Fitting a helical minibinder to an Lcl C-terminal domain

A tyrosine on a loop of the target, an Lcl C-terminal domain-containing protein from Pseudomonadota, lay against the first helix of a 72-residue minibinder. Its ring offered a surface to rest on, and its hydroxyl could form hydrogen bonds. The structures here were generated by a model, and the binding effects were predicted from them rather than measured.

The target sequence: MSRTCQTTVCCLLVLLPLSGNAQTCWIKTITATTPTARFTSFNNGTVLDKYTGLIWKKCSEGQQWNAASHTCHFFATAYNWQEALQQAQTVNSSTGFAGYKDWRVPNIKELNTLLEEQCEDPAINLTVFPTTPGKVFWSSSPHAGSGTNAWGVDFYYGYPSGQNPKDNYYTQVRLVRGGQ

The starting binder: MDEDRFSEHAEIYLELFEELGELPKKYGKKNPKFGELLEKLEKMRKGNNGSTREEYVILKFEFMKELNKDFW

A model of the two together, with the target as the first chain:
Amino acid sequence: MSRTCQTTVCCLLVLLPLSGNAQTCWIKTITATTPTARFTSFNNGTVLDKYTGLIWKKCSEGQQWNAASHTCHFFATAYNWQEALQQAQTVNSSTGFAGYKDWRVPNIKELNTLLEEQCEDPAINLTVFPTTPGKVFWSSSPHAGSGTNAWGVDFYYGYPSGQNPKDNYYTQVRLVRGGQ
Amino acid sequence: MDEDRFSEHAEIYLELFEELGELPKKYGKKNPKFGELLEKLEKMRKGNNGSTREEYVILKFEFMKELNKDFW
Repeated sequence: MSRTCQTTVCCLLVLLPLSGNAQTCWIKTITATTPTARFTSFNNGTVLDKYTGLIWKKCSEGQQWNAASHTCHFFATAYNWQEALQQAQTVNSSTGFAGYKDWRVPNIKELNTLLEEQCEDPAINLTVFPTTPGKVFWSSSPHAGSGTNAWGVDFYYGYPSGQNPKDNYYTQVRLVRGGQ
Repeated sequence: MDEDRFSEHAEIYLELFEELGELPKKYGKKNPKFGELLEKLEKMRKGNNGSTREEYVILKFEFMKELNKDFW
């Protein structure tokens, strides 16, 4: 086993590029806006937000919930806006998810409630929403001033954005139910 | 400290704040606090040896508090 230098250098090089802790948080100066205690997580891959009464899927669409490890496996999938809206119908078909068949894309107000302003990249509570990419997520809210745009939330910097072309293919989805 | 080429981030935050500042106008609400926050941003950007990334993030947090308090 003579890969000590290679392993150390490669592991340090590989581990040094491990930006799995890329999230930046200002814990000493900004109070968390989505503290973990606000949520009740369930072992079926859903979470209740006690502040809003909404129930969210813990994983981004394209990922798979693992109940044994409490993690989200695989990568989040990118969708254009029509595909994002259709994804909720796809999840609701057959047996649904976690015993529910009323999943939907959140409106902009609902999606904005998930922002963790204490952190960036991603601007979300990663204990509650594991492996969430620091990307834009679609809302169901069209942009009233532009027929080619829809609202989303940028979970990299943490703000609602209205300049998302509906036909883009780099935007993610998180599904919600309840609260209507 | 050379924290990620802060001047590039400052321009991104400026663009972000301009978009956030337009939301109340679009939805017919007036909150003079947004104007005050935009003026503070301009002063921070014009300062020599500029503000840190943390100071811009704190300002963004104040923007979001005002937006979430009155707008949604």

That tyrosine was the target's Y157. The binder's helix 1 ran past it toward Y159, P160 and W151, while helix 3 crossed the target's W26, I30 and E117. Each step mutated the running best, initially the starting binder, and was compared with it.

The first step was E54→D/V57→W, on helix 3. Both old residues rested on the target's W26, and E54 also hydrogen-bonded to its T29. According to the structural model, the pair decreased binding sharply. The variant could not be placed reliably on the target. A tryptophan may have been too bulky beside W26, though the shorter acid could have contributed. Both mutations were dropped.

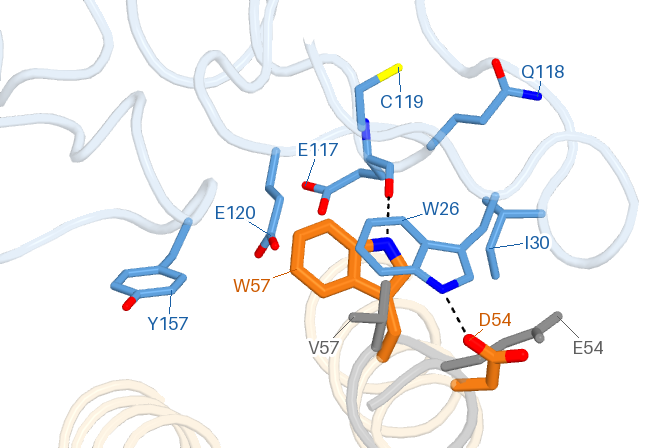
E54→D/V57→W near the target's W26, I30 and E120, with old side chains gray, new ones orange and target residues blue. Only one of the repeated predictions is pictured each time, with dashes for its possible hydrogen bonds; the description keeps to bonds found in a majority of the models.

Next came G47→N/V57→A. G47 sat in a binder loop with no lasting target contact, and V57 leaned on the target's W26. Predicted binding seemed stronger than for the running best, and both mutations were kept. A57 still touched W26, N47 made no consistent contact, and the binder's E19 gained one with the target's S161. A small residue at 57 may let the helix settle closer, which would fit the tryptophan result, but the loop mutation could share the credit.

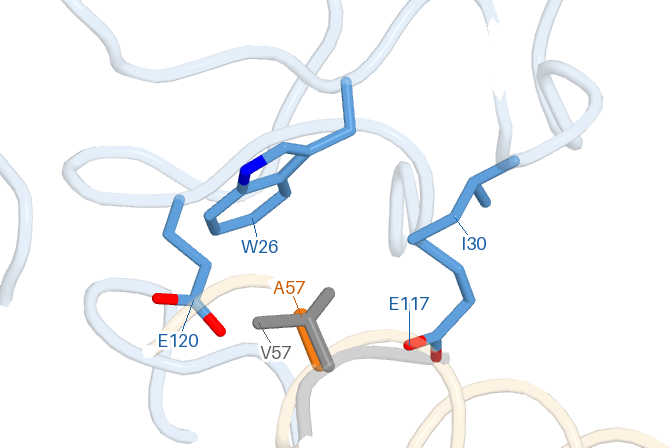
V57→A beside the target's W26, I30, E117 and E120.

E54→Q/F61→M altered the glutamate bonded to the target's T29 and a helix 3 phenylalanine lying against its I30, T33 and E117. For this variant, we'd expect weaker binding than the running best's. Q54 preserved the glutamate's contacts, but M61 reached only E117, and the binder's E19 no longer rested on S161. A flexible methionine probably covered this patch less well than a flat ring, although the lost charge at 54 may also have mattered. Neither was retained.

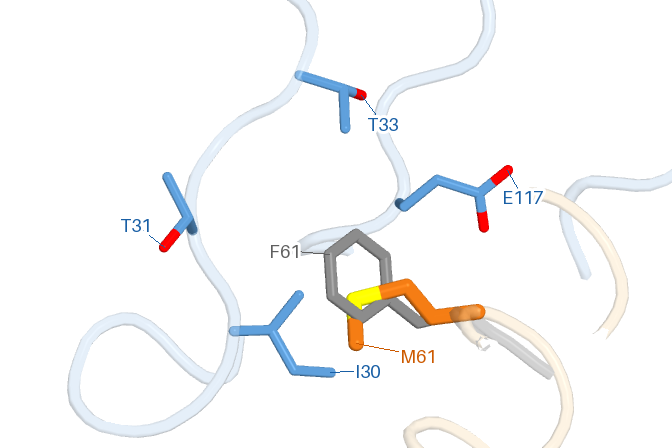
F61→M with the target's I30, T31, T33 and E117.

N68→K replaced a helix 3 asparagine that hydrogen-bonded to the target's N112. Swapped into the running best, it impaired predicted binding and was discarded. K68 formed a salt bridge with the target's E117, but the N112 bond disappeared, and the binder's K60 lost both its own bridge to E117 and a bond to the target's G158 backbone. The new lysine apparently competed for an acid that already had a partner.

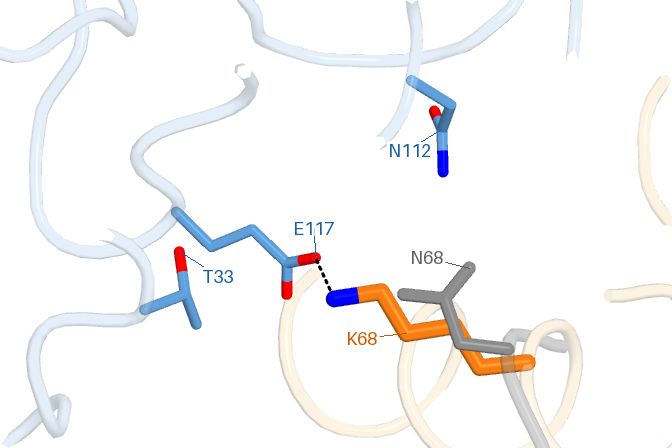
N68→K near the target's T33, N112 and E117.

L16→I changed a helix 1 leucine nestled against the target's Y157 and Y159. All told, the variant was predicted to bind more strongly, and it became the running best. I16 touched the same tyrosines, so the contacts alone did not explain the gain. Isoleucine branches closer to the backbone and may have fitted the rings more snugly.

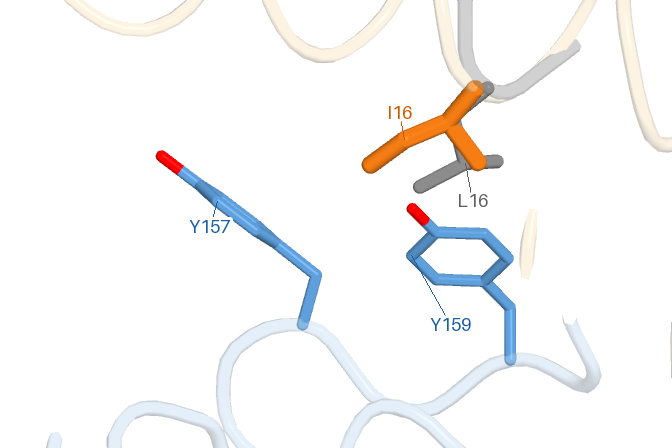
L16→I against the target's Y157 and Y159.

R53→E reversed a charge on helix 3, where the arginine lay on the target's T24 and W26 and formed a salt bridge with its E120. According to the model, this decreased binding. E53 still touched W26 but put a negative charge next to E120, and the binder's H9 lost its hydrogen bond to the target's Y157. Trading attraction for repulsion was the likely cost, and the arginine stayed.

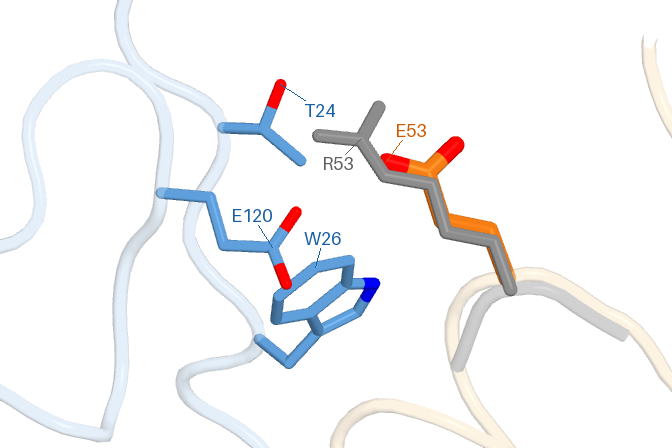
R53→E beside the target's T24, W26 and E120.

R53→K/I58→T changed that arginine again, along with a helix 3 isoleucine resting on the target's T29 and I30. Computed binding strength seemed lower than for the running best, so the pair was set aside. K53 kept the salt bridge and W26 contact but missed T24, while T58 only grazed T29 and I30. The smaller, more polar threonine plausibly gave up useful hydrophobic contact, though either mutation could have been responsible.

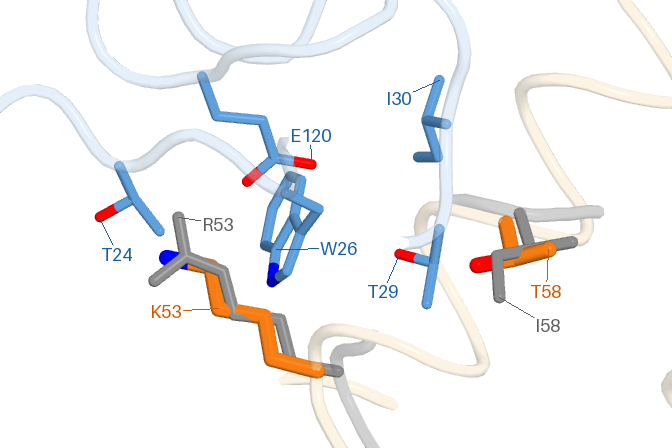
R53→K/I58→T with the target's T24, W26, T29, I30 and E120.

E19→P/F61→E touched both binding helices. E19 hydrogen-bonded to the target's S161 and the backbone of G162, while F61 covered its I30, T33 and E117. Here we'd expect far weaker binding than the running best's. No dependable bound arrangement emerged, and neither mutation survived. Both were suspects: proline disrupts helices and cannot make those hydrogen bonds, and glutamate at 61 would bring an acid up to E117.

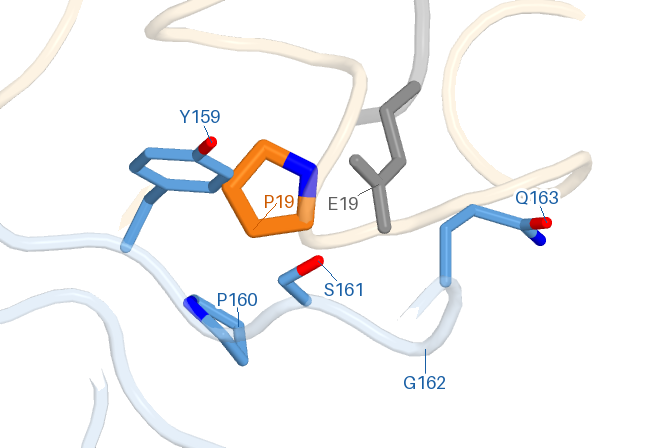
E19→P, overlaid on the earlier design's pose, near the target's P160, S161, G162 and Q163.

H9→S shrank a helix 1 histidine that both lay against the target's Y157 and hydrogen-bonded to it. Introduced into the running best, this one change severely impaired predicted binding and was rejected. The model found no convincing placement for the binder. Serine can hydrogen-bond too, but it probably lacked the reach and ring surface to hold this end of the helix on Y157.

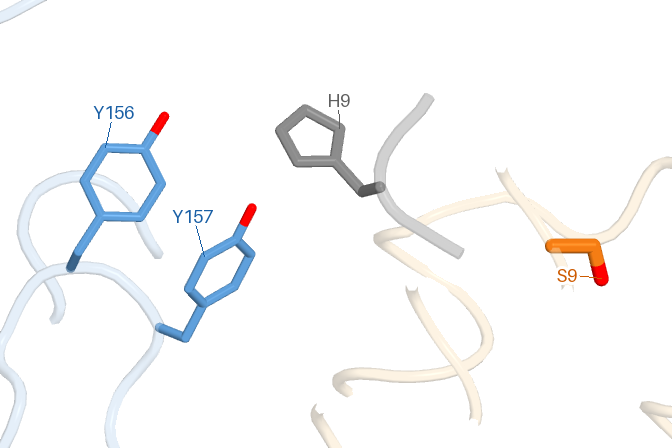
H9→S, overlaid on the earlier design's pose, beside the target's Y156 and Y157.

E19→Y/M64→R replaced the glutamate bonded to the target's S161 and G162, plus a helix 3 methionine touching its E117 and P160. Altogether, the variant was predicted to bind much more weakly, and it was dropped. R64 bonded to the target's N112 and E117, but Y19 found no stable partner and the binder shifted. Its H9 and Y13 lost their hydrogen bonds to the target's Y157 and E120, respectively. New bonds on helix 3 apparently could not make up for dislodging helix 1.

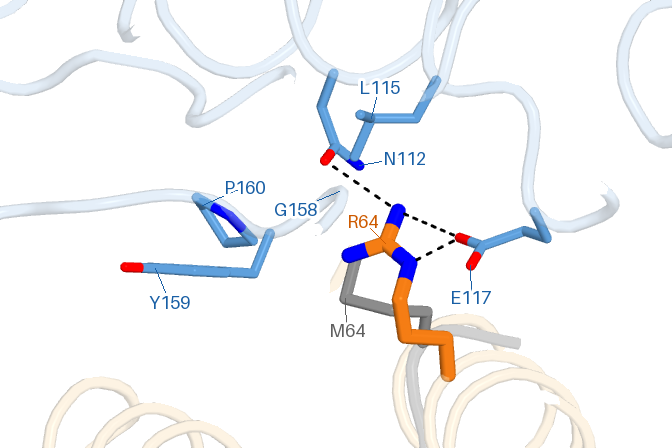
M64→R among the target's N112, L115, E117, Y159 and P160.

I12→D/R53→H exchanged a helix 1 isoleucine on the target's Y157 and the arginine paired with its E120. According to the structural model, the pair increased binding, and both were carried forward. D12 stayed against Y157 and added a hydrogen bond to it. H53 touched the target's W26 and hydrogen-bonded to E120, suggesting that a compact polar ring could serve both neighbors without a salt bridge. This step did not separate the two contributions.

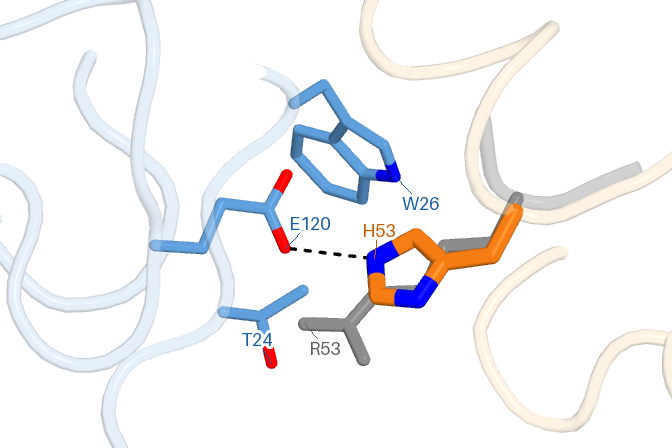
R53→H with the target's T24, W26 and E120.

F61→Y added a hydroxyl to the ring over the target's I30, T33 and E117. Modelled binding strength seemed about level with the running best, which kept its phenylalanine. Y61 made the same contacts, while the binder's W72 lost touch with the target's N112. Given the methionine and glutamate variants, the ring was probably what counted here.

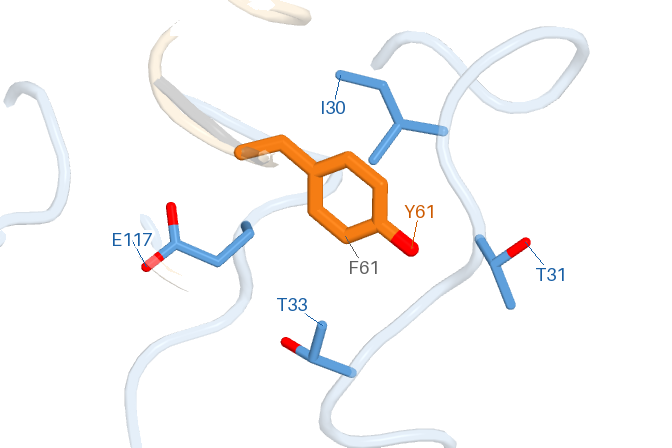
F61→Y over the target's I30, T31, T33 and E117.

D12→A removed the aspartate that touched and hydrogen-bonded to the target's Y157. We'd expect binding roughly on par with the running best's, so D12 remained. A12 still touched Y157, and the binder's K60 gained contact with the target's G158. The aspartate's hydrogen bond therefore looked dispensable. The earlier gain may have come from H53, or from removing the bulkier isoleucine at 12.

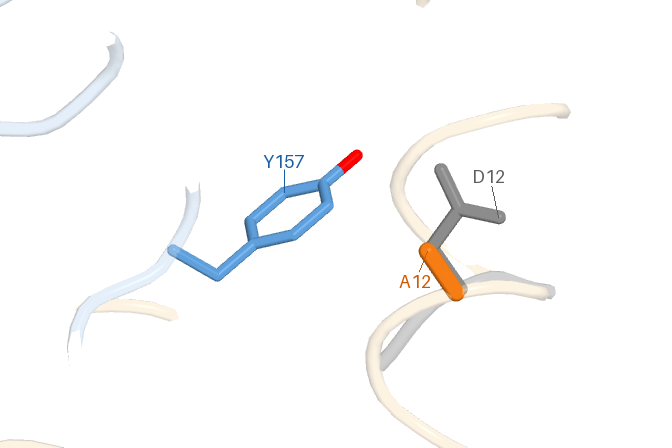
D12→A beside the target's Y157.

P32→K/W72→F changed a helix 2 proline with no regular target contact and the binder's terminal tryptophan, which lay against the target's I108, K109, N112 and P160. Placed in the running best, the pair impaired predicted binding and was not kept. K32 also stayed clear of the target, while F72 lost K109 and picked up the target's W151. The smaller ring may have fitted less well, or removing the proline may have altered the binder's own shape.

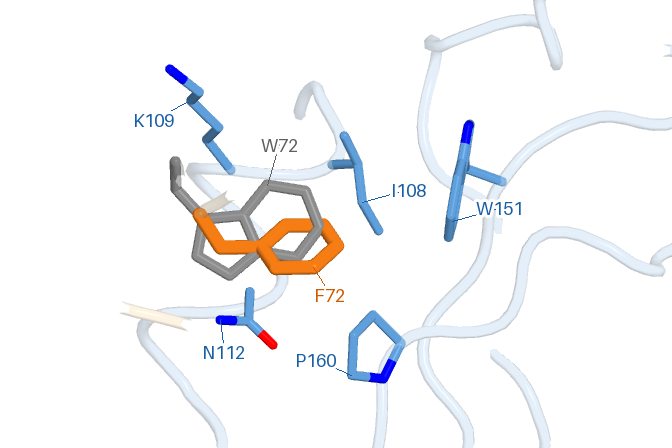
W72→F near the target's I108, K109, N112, W151 and P160.

G50→D/W72→F paired the same tryptophan swap with a mutation in a binder loop that made no steady contact. All told, this variant was predicted to bind about as well as the running best, which stayed in place. D50 did not engage the target, F72 retained only N112 and P160, and the binder's M64 gained contact with the target's Y159. Phenylalanine could thus be tolerated, casting suspicion on P32→K in the previous step, unless D50 was offsetting a loss.

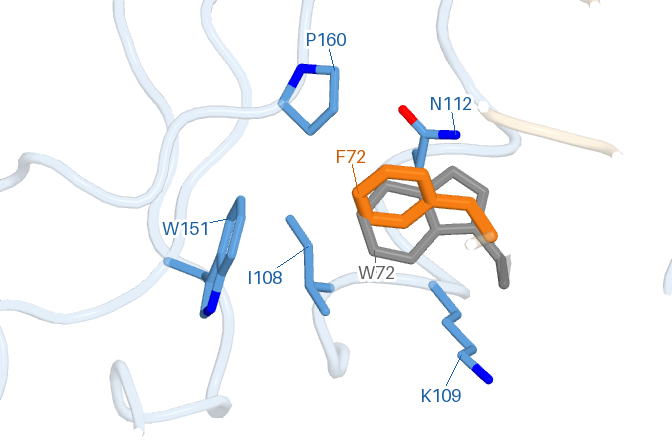
W72→F with the target's I108, K109, N112, W151 and P160.

K26→Q/E54→D changed a helix 1 lysine that brushed the target's H143 and the glutamate that touched its W26 and bonded to T29. In the model, the pair decreased binding, and it was discarded. The binder's Q26 still only brushed H143, and its M64 gained contact with Y159. D54 hydrogen-bonded to the target's W26 but lost T29. Aspartate was probably too short to span both, although it was never tested alone.

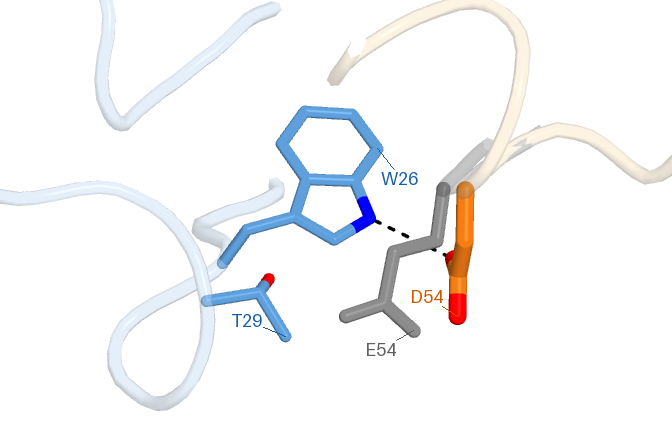
E54→D beside the target's W26 and T29.

The best design overall carried I12→D/L16→I/G47→N/R53→H/V57→A. It had a confidently modelled interface and was predicted to bind far better than the start.

Its sequence: MDEDRFSEHAEDYLEIFEELGELPKKYGKKNPKFGELLEKLEKMRKNNNGSTHEEYAILKFEFMKELNKDFW

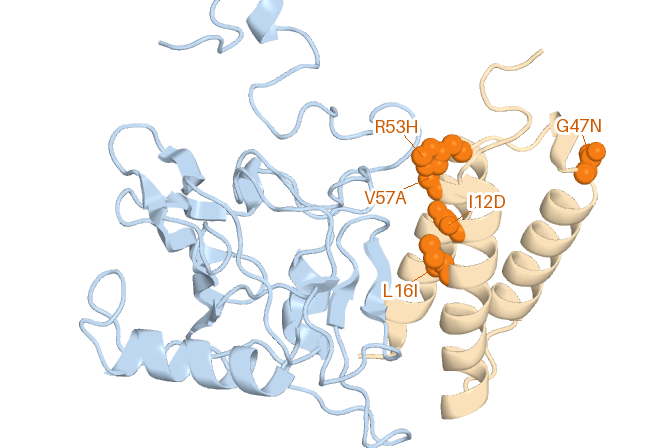
The final complex, with the target pale blue, the binder pale orange and side chains that differ from the start as orange spheres.

For this target, the predictions favor a helix 1 anchored on Y157 by histidine at binder position 9, with isoleucine at 16 against the target's Y157 and Y159. The binder's Y13 and E19 supplied hydrogen bonds along that helix, while position 12 accepted aspartate or alanine. On helix 3, they favor histidine at 53 between the target's W26 and E120, a side chain at 54 long enough to reach T29, a small residue at 57, and isoleucine at 58 with an aromatic ring at 61 to cover I30. Beyond those, the favored arrangement kept the binder's K60 paired with the target's E117, its N68 bonded to N112, and an aromatic residue at 72 against P160.

The predictions argue most directly against serine at binder position 9, an acid at 53 and a lysine at 68 competing for the target's E117. With less certainty, since these came in pairs, they also disfavor bulk at 57, losing the ring at 61, replacing E19 and putting arginine at 64.